User: The target is a lipocalin-like domain-containing protein from Streptomyces: MDDQTQYRLTLLSGGRMVMEGTWFDAAVADRKFRSWIGDYSGLKDTRIVLEEQAGPAGQWLVVKTWPQETGAQ
The starting design is a 72-residue minibinder: SLPELEKLIRDLLGDGPKTVRIVLDKNASDLIIRQAVSIVRRVKPYSIINVVRRPGEPVRINIIPKDEGANQ

The two are predicted to dock like this:
């Protein structure tokens, strides 16, 4: 019985992806998201994106980001 | 820097990820790339590692971390 829901955490700095990882466990991905804020907020223009894979076609939907920007600010 | 790279890789591999990808600057030296691979091998010796290097593009290191015995 495979849990096919995947979670992807992506770290960006200066507008470029630095690293990413995938997990099947939402709680692990959420804990990593919070820890990456503490660990990597000092990089240039840090952005951290948590995504969930919504279907077998590989579509990734953003669950949350840090910093939480509304776009115009 | 190499100490920051090692900390990042150990943290990334720590909680049993299915896949990991690390992106290095397009001008990353062969030394830095080999050191990254070496760190991965120390943390997860059985991992599958694929380095993609194309001119003008960032270097991508694709990792499938494997627990020992996973192939058995």
């Amino acid at each position: 019985m495979d849990d096919q829901t995947q979670y992807r955490l992506t770290l960006l700095s200066g507008g470029r992806m630095v690293m990413e990882g995938t997990w099947f466990d939402a709680a692990v991905a959420d804990r990593k998201f919070r820890s990456w804020i503490g660990d990597y907020s000092g990089l240039k223009d840090t952005r951290i994106v948590l995504e969930e894979q919504a279907g077998p076609a590989g579509q990734w939907l953003v669950v949350k980001t840090w910093p939480q920007e509304t776009g115009a600010q | 820097s190499l100490p920051e790279l090692e900390k990042l890789i150990r943290d990334l591999l720590g909680d049993g990820p299915k896949t990991v990808r690390i992106v290095l600057d397009k001008n990353a030296s062969d030394l830095i790339i080999r050191q990254a691979v070496s760190i991965v091998r120390r943390v997860k010796p059985y991992s599958i590692i694929n380095v993609v290097r194309r001119p003008g593009e960032p270097v991508r290191i694709n990792i499938i971390p494997k627990d020992e015995g996973a192939n058995q």
Where do they meet?

Advisor: The binder's first strand pairs with a target strand running from Met17 to Trp23. Its first helix and the following loop lie against that strand and the target's helical residues Val28, Lys32, Trp36, Asp39 and Tyr40. All structures and outcomes here are predictions, with no measured affinities behind them. Each step is compared with the parent sequence, the best design up to that point.

User: What does Asp15Phe do in the binder's loop?

Advisor: Predicted affinity is far lower. Asp15 forms a salt bridge with target Lys32, touches Val28 and has a backbone hydrogen bond to Trp23. The variant cannot be placed reliably, but losing a negative charge beside the lysine is a plausible cause.

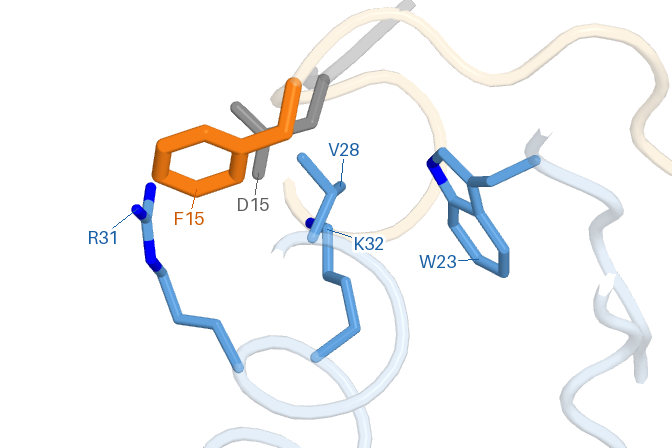
Asp15Phe near target Trp23, Val28, Arg31 and Lys32, with the old side chain gray, the new one orange and target residues blue. Each close-up shows one of several predicted models, with close polar atoms joined by dashes; some don't hold up in repeat predictions, and the text doesn't count them.

User: And Leu12Asn, in the first helix?

Advisor: It is predicted to weaken binding greatly. Leu12 rests against target Met19 and Trp36. No dependable complex emerges with asparagine, whose polar amide probably suits this hydrophobic patch poorly.

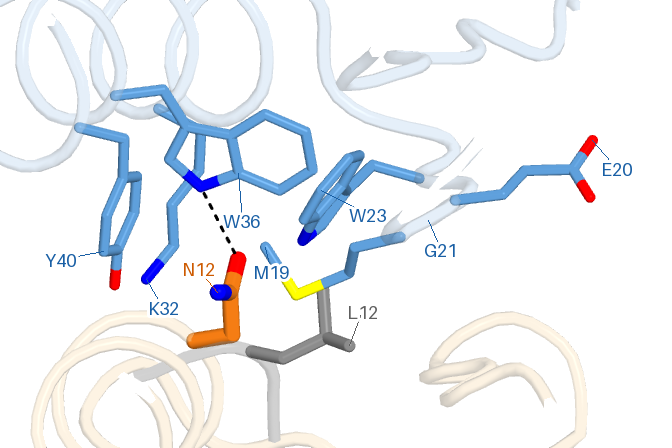
Leu12Asn among target residues including Met19, Trp36 and Tyr40.

User: What about Val20Ala, in the first strand?

Advisor: The modelled interaction gets much stronger, and this becomes the parent sequence. Both side chains only graze target Glu20 and Gly21. Binder Lys7 gains contact with target Asp39, while binder Asp11 loses its salt bridge to Lys32 and hydrogen bond to Trp36, and binder Arg21 leaves Met17. These shifts do not explain the gain; perhaps a smaller side chain lets the paired strands settle together.

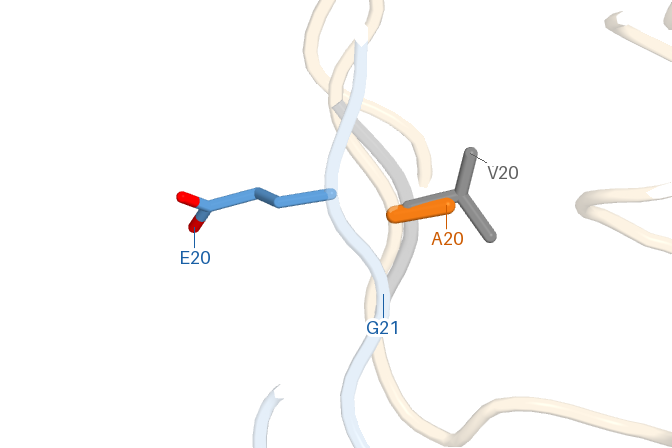
Val20Ala opposite target Glu20 and Gly21.

User: How does Pro17Tyr fare in the loop?

Advisor: The calculation strongly disfavors it. Either ring lies against target Trp23, but with tyrosine, binder Asp15 loses its backbone hydrogen bond to that residue. The change may distort the loop.

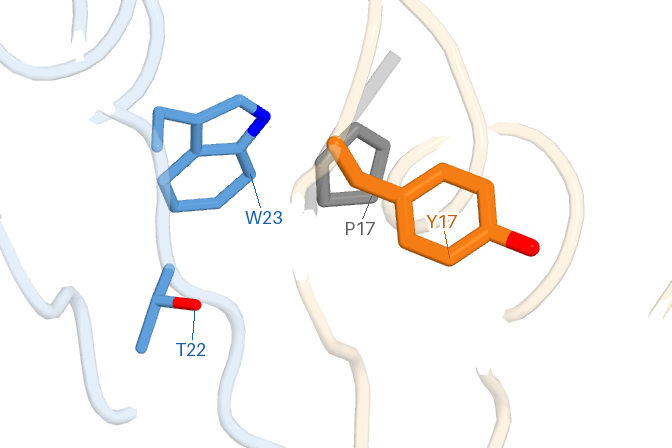
Pro17Tyr beside target Thr22 and Trp23.

User: What happens with Glu4Phe, in the first helix?

Advisor: Predicted affinity is higher, so the change is carried forward. Glu4 has no lasting contact, whereas phenylalanine reaches target Tyr40 and Leu43, and binder Leu8 picks up target Val18. Covering more hydrophobic surface probably accounts for the gain.

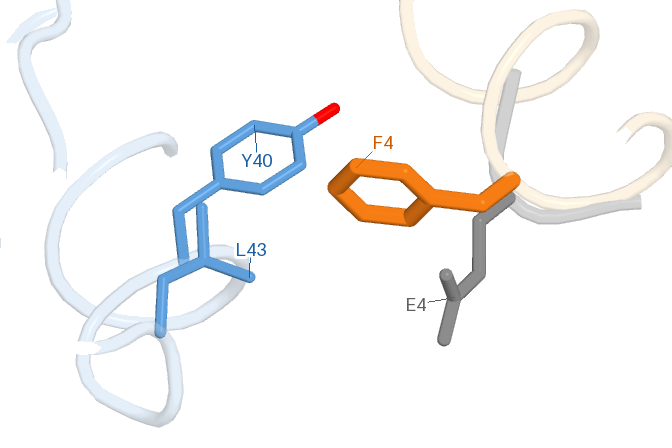
Glu4Phe with target Tyr40 and Leu43.

User: And Ala20Asp together with Arg21Ser?

Advisor: This variant is expected to be a far weaker binder. In the parent sequence, Ala20 sits close to target Gly21, and Arg21 holds target Glu20 through backbone pairing and a salt bridge. The variant has no trustworthy placement. Serine cannot make that salt bridge, and aspartate may repel Glu20, but the step does not separate their effects.

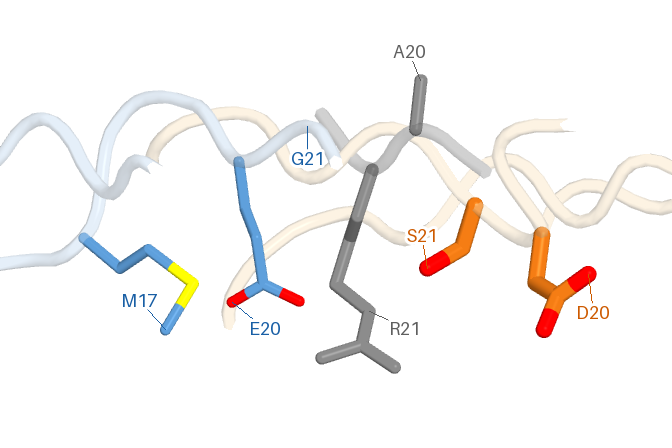
Ala20Asp and Arg21Ser near target Met17, Glu20 and Gly21.

User: What does Thr19Tyr do on the same strand?

Advisor: Predicted affinity is about unchanged, and Thr19 stays. Tyrosine keeps the backbone pairing with target Thr22 but loses threonine's other hydrogen bonds to it. The main chain seems to matter more here than the side chain.

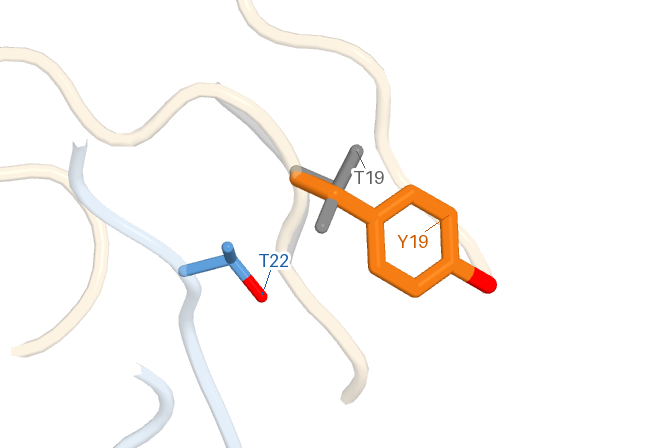
Thr19Tyr across from target Thr22.

User: How about Lys7Ala with Asp15Lys?

Advisor: The modelled interaction gets much weaker. Alanine gives up Lys7's salt bridge to target Asp39 and its contact with Tyr40. Lys15 keeps the backbone bond to target Trp23 but loses Val28 and the salt bridge to Lys32, now a like-charged neighbor. Binder Asp11 regains its bonds to Lys32 and Trp36, while binder Leu8 loses Val18. Either broken charge pair could contribute to the drop.

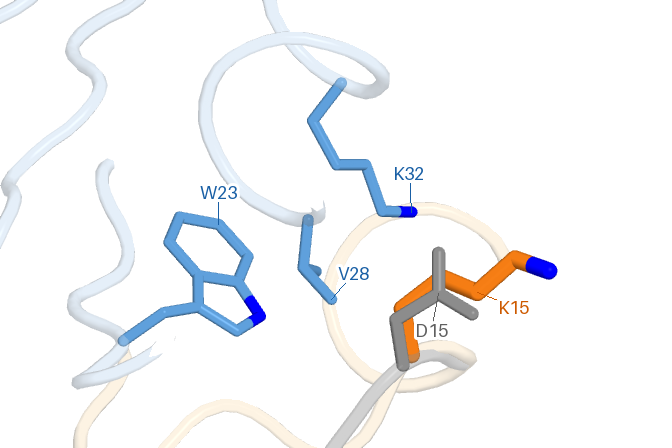
Asp15Lys beside target Trp23, Val28 and Lys32.

User: And Pro17Ala with Arg42Lys?

Advisor: The calculation has no clear preference, so neither is kept. Alanine still touches target Trp23, and binder position 42, in the second helix, has no persistent contact either way. Binder Val23 loses its packing against target Val18 at little apparent cost. Proline's ring seems dispensable.

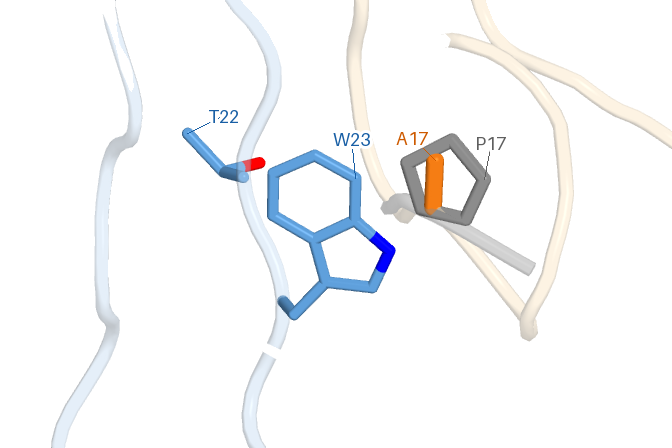
Pro17Ala next to target Thr22 and Trp23.

User: What does Leu8Val do in the first helix?

Advisor: It is predicted to weaken binding. Valine keeps target Met19 and Tyr40 but no longer reaches Val18, although binder Arg21 gains contact with Glu20. The shorter side chain probably fills the space less well, and valine is also less suited to helices.

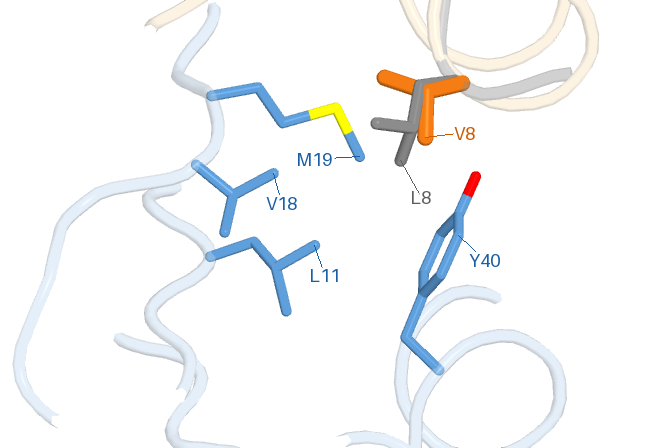
Leu8Val with target Leu11, Val18, Met19 and Tyr40.

User: What about Pro17Phe?

Advisor: Predicted affinity stays about level, and proline remains. Phenylalanine also lies against target Trp23. As with tyrosine, binder Asp15 loses its backbone hydrogen bond to Trp23, but here binder Gly14 forms one instead, which may compensate.

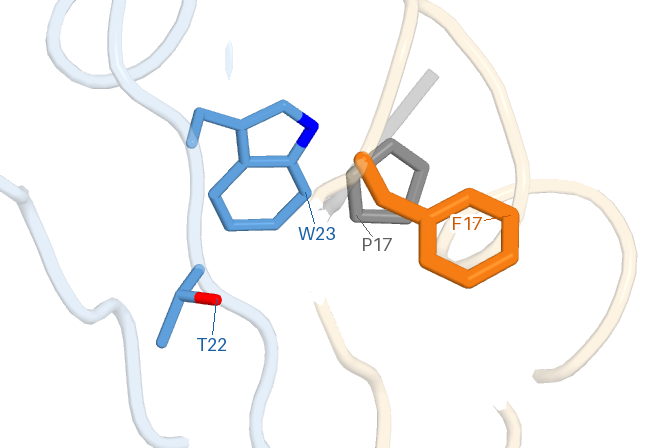
Pro17Phe beside target Thr22 and Trp23.

User: And Val23Met, in the first strand?

Advisor: The modelled interaction is about as strong as before, so the change is not adopted. Like valine, methionine touches target Met17 and Val18 and pairs with the Val18 backbone. Its extra length finds no new partner.

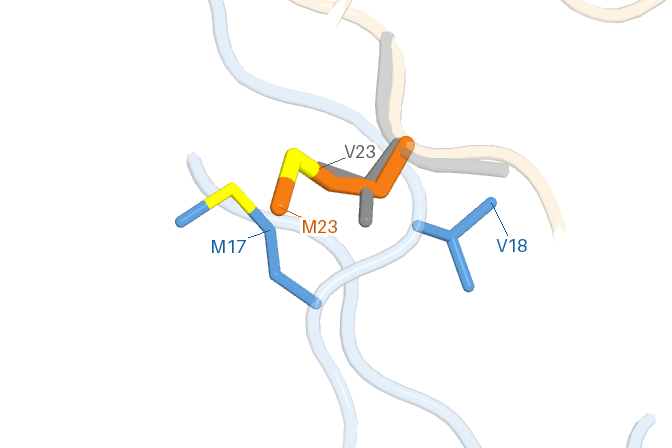
Val23Met against target Met17 and Val18.

User: How does Val23Ile compare with the parent sequence?

Advisor: It is expected to bind about equally well, and Val23 stays. The same contacts with target Met17 and Val18 persist, suggesting that several hydrophobic side chains serve here.

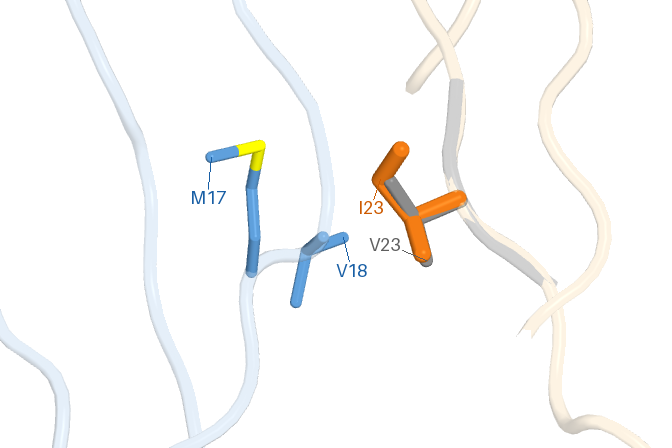
Val23Ile against target Met17 and Val18.

User: What happens with Pro17Asp?

Advisor: Predicted affinity is lower. Aspartate keeps contact with target Trp23 and adds a hydrogen bond to it, but binder Asp15 loses its backbone bond there. Across the changes at position 17, losing that bond without a backbone replacement goes with weaker predicted binding, so loop geometry may be what counts.

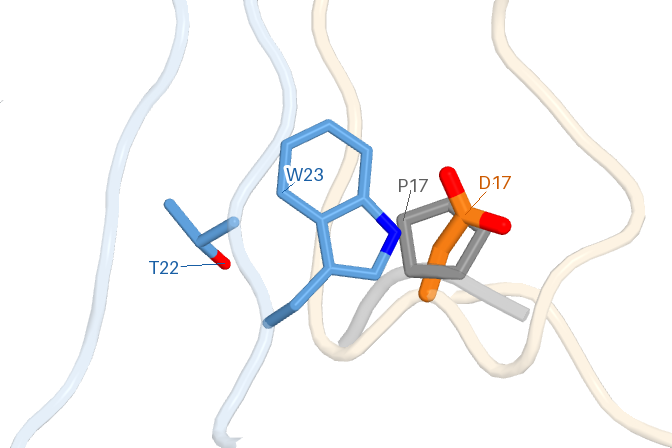
Pro17Asp near target Thr22 and Trp23.

User: And Lys18Gln with Ile22Phe, both in the first strand?

Advisor: The pair is predicted to strengthen binding, and both enter the parent sequence. Gln18, like lysine, pairs with target Thr22 and touches Phe24. Phe22 rests on target Met19, which isoleucine only brushes. Binder Arg21 gains packing against Met17 and Glu20, while binder Leu8 loses Val18 and Tyr40. Better coverage of Met19 is a plausible reason, but neither change is tested alone.

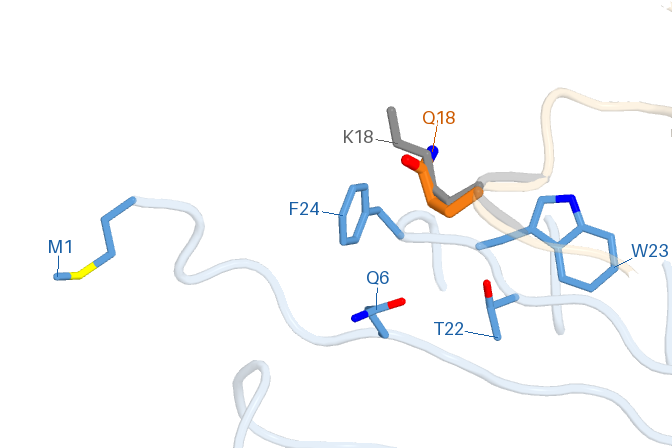
Lys18Gln among target residues including Thr22, Trp23 and Phe24.

User: What about Lys7Arg with Ala20Ile?

Advisor: The calculation heavily disfavors it. Arginine keeps the charge but loses the salt bridge to target Asp39, and isoleucine presses on target Gly21. Binder Leu12 shifts from Glu20 to Trp23, binder Leu8 regains Tyr40, and binder Gly14 loses a backbone hydrogen bond to Lys32. Bulk at position 20 may displace the helix and loop, though either change could be responsible.

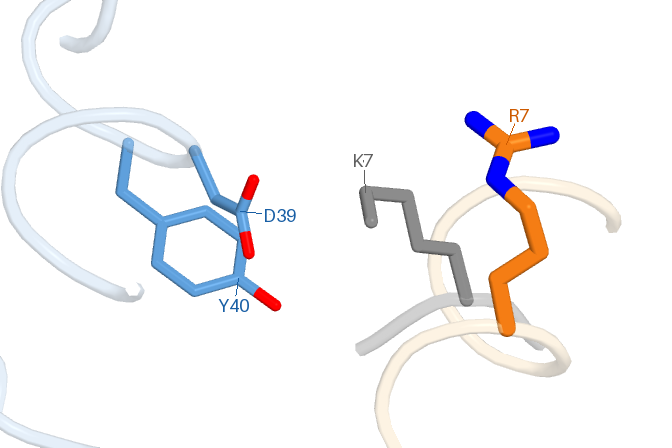
Lys7Arg near target Asp39 and Tyr40.

User: What does Arg60Thr do in the third strand?

Advisor: Predicted affinity is essentially the same, so Arg60 remains. Arginine only skims target Met17, and threonine makes no regular contact. Binder Lys7 and Leu8 gain target Tyr40, and Leu8 also Val18, while binder Arg21 loses packing against Met17 and Glu20. Position 60 appears peripheral.

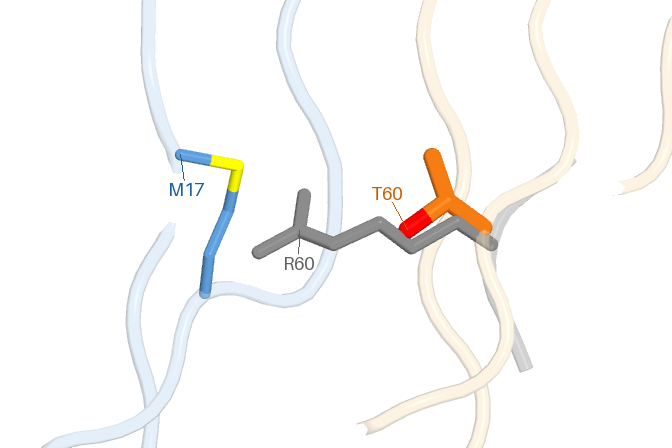
Arg60Thr beside target Met17.

User: And Ala20Tyr?

Advisor: The modelled interaction gets far weaker. Tyrosine reaches target Met19, which alanine does not, while binder Leu12 loses Met19 and Glu20 and meets Trp23. Binder Leu8 regains Tyr40, but binder Gly14 again loses its bond to Lys32. This single change supports the idea that a large side chain here crowds its neighbors out of place.

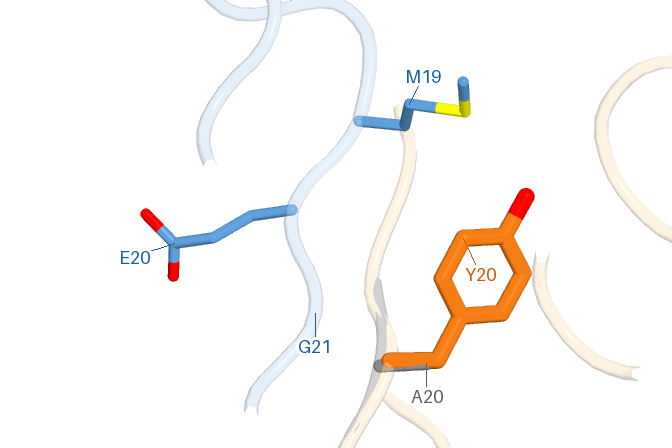
Ala20Tyr with target Met19, Glu20 and Gly21.

User: How about Ala20Gln with Phe22Ile?

Advisor: It is expected to be a much weaker binder. No reliable arrangement is found, so its contacts are unknown. It removes the ring that rests on target Met19 and enlarges the side chain near target Gly21; both may contribute.

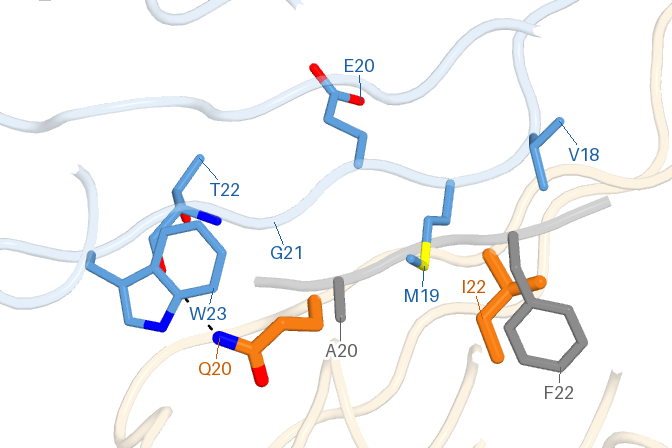
Ala20Gln and Phe22Ile along target residues Val18 to Trp23.

User: Which design ranks highest overall?

Advisor: The one carrying Glu4Phe, Lys18Gln, Val20Ala and Ile22Phe, which has a confidently modelled interface and far higher predicted affinity than the start: SLPFLEKLIRDLLGDGPQTARFVLDKNASDLIIRQAVSIVRRVKPYSIINVVRRPGEPVRINIIPKDEGANQ

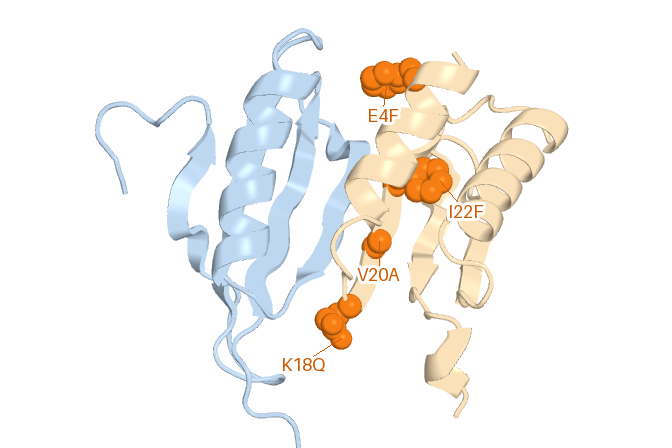
The whole final complex, with the target pale blue, the binder pale orange and side chains that differ from the start as orange spheres.

User: What does this target want from a binder?

Advisor: The predictions favor a strand whose positions 18, 19, 21 and 23 pair with the backbone of target Thr22, Glu20 and Val18. Binder positions 19 and 23 tolerate the replacements tried, but position 20 favors alanine, and every variant with something larger there fares far worse.

They also favor hydrophobic cover: binder Phe4 on target Tyr40 and Leu43, binder Leu8 on Met19, and binder Leu12 on Met19 and Trp36. Binder Phe22 adds to the cover on Met19, though its benefit is seen only alongside Gln18.

Around that core, the favored design matches charges, with binder Asp15 facing target Arg31 and Lys32, binder Lys7 facing Asp39, and binder Arg21 facing Glu20. Of these, only Asp15 is tested alone. The calculations argue against bulk at binder position 20, a shorter side chain at 8, a polar one at 12, removing the acid at 15, and loop changes that leave the backbone hydrogen bond to target Trp23 unreplaced.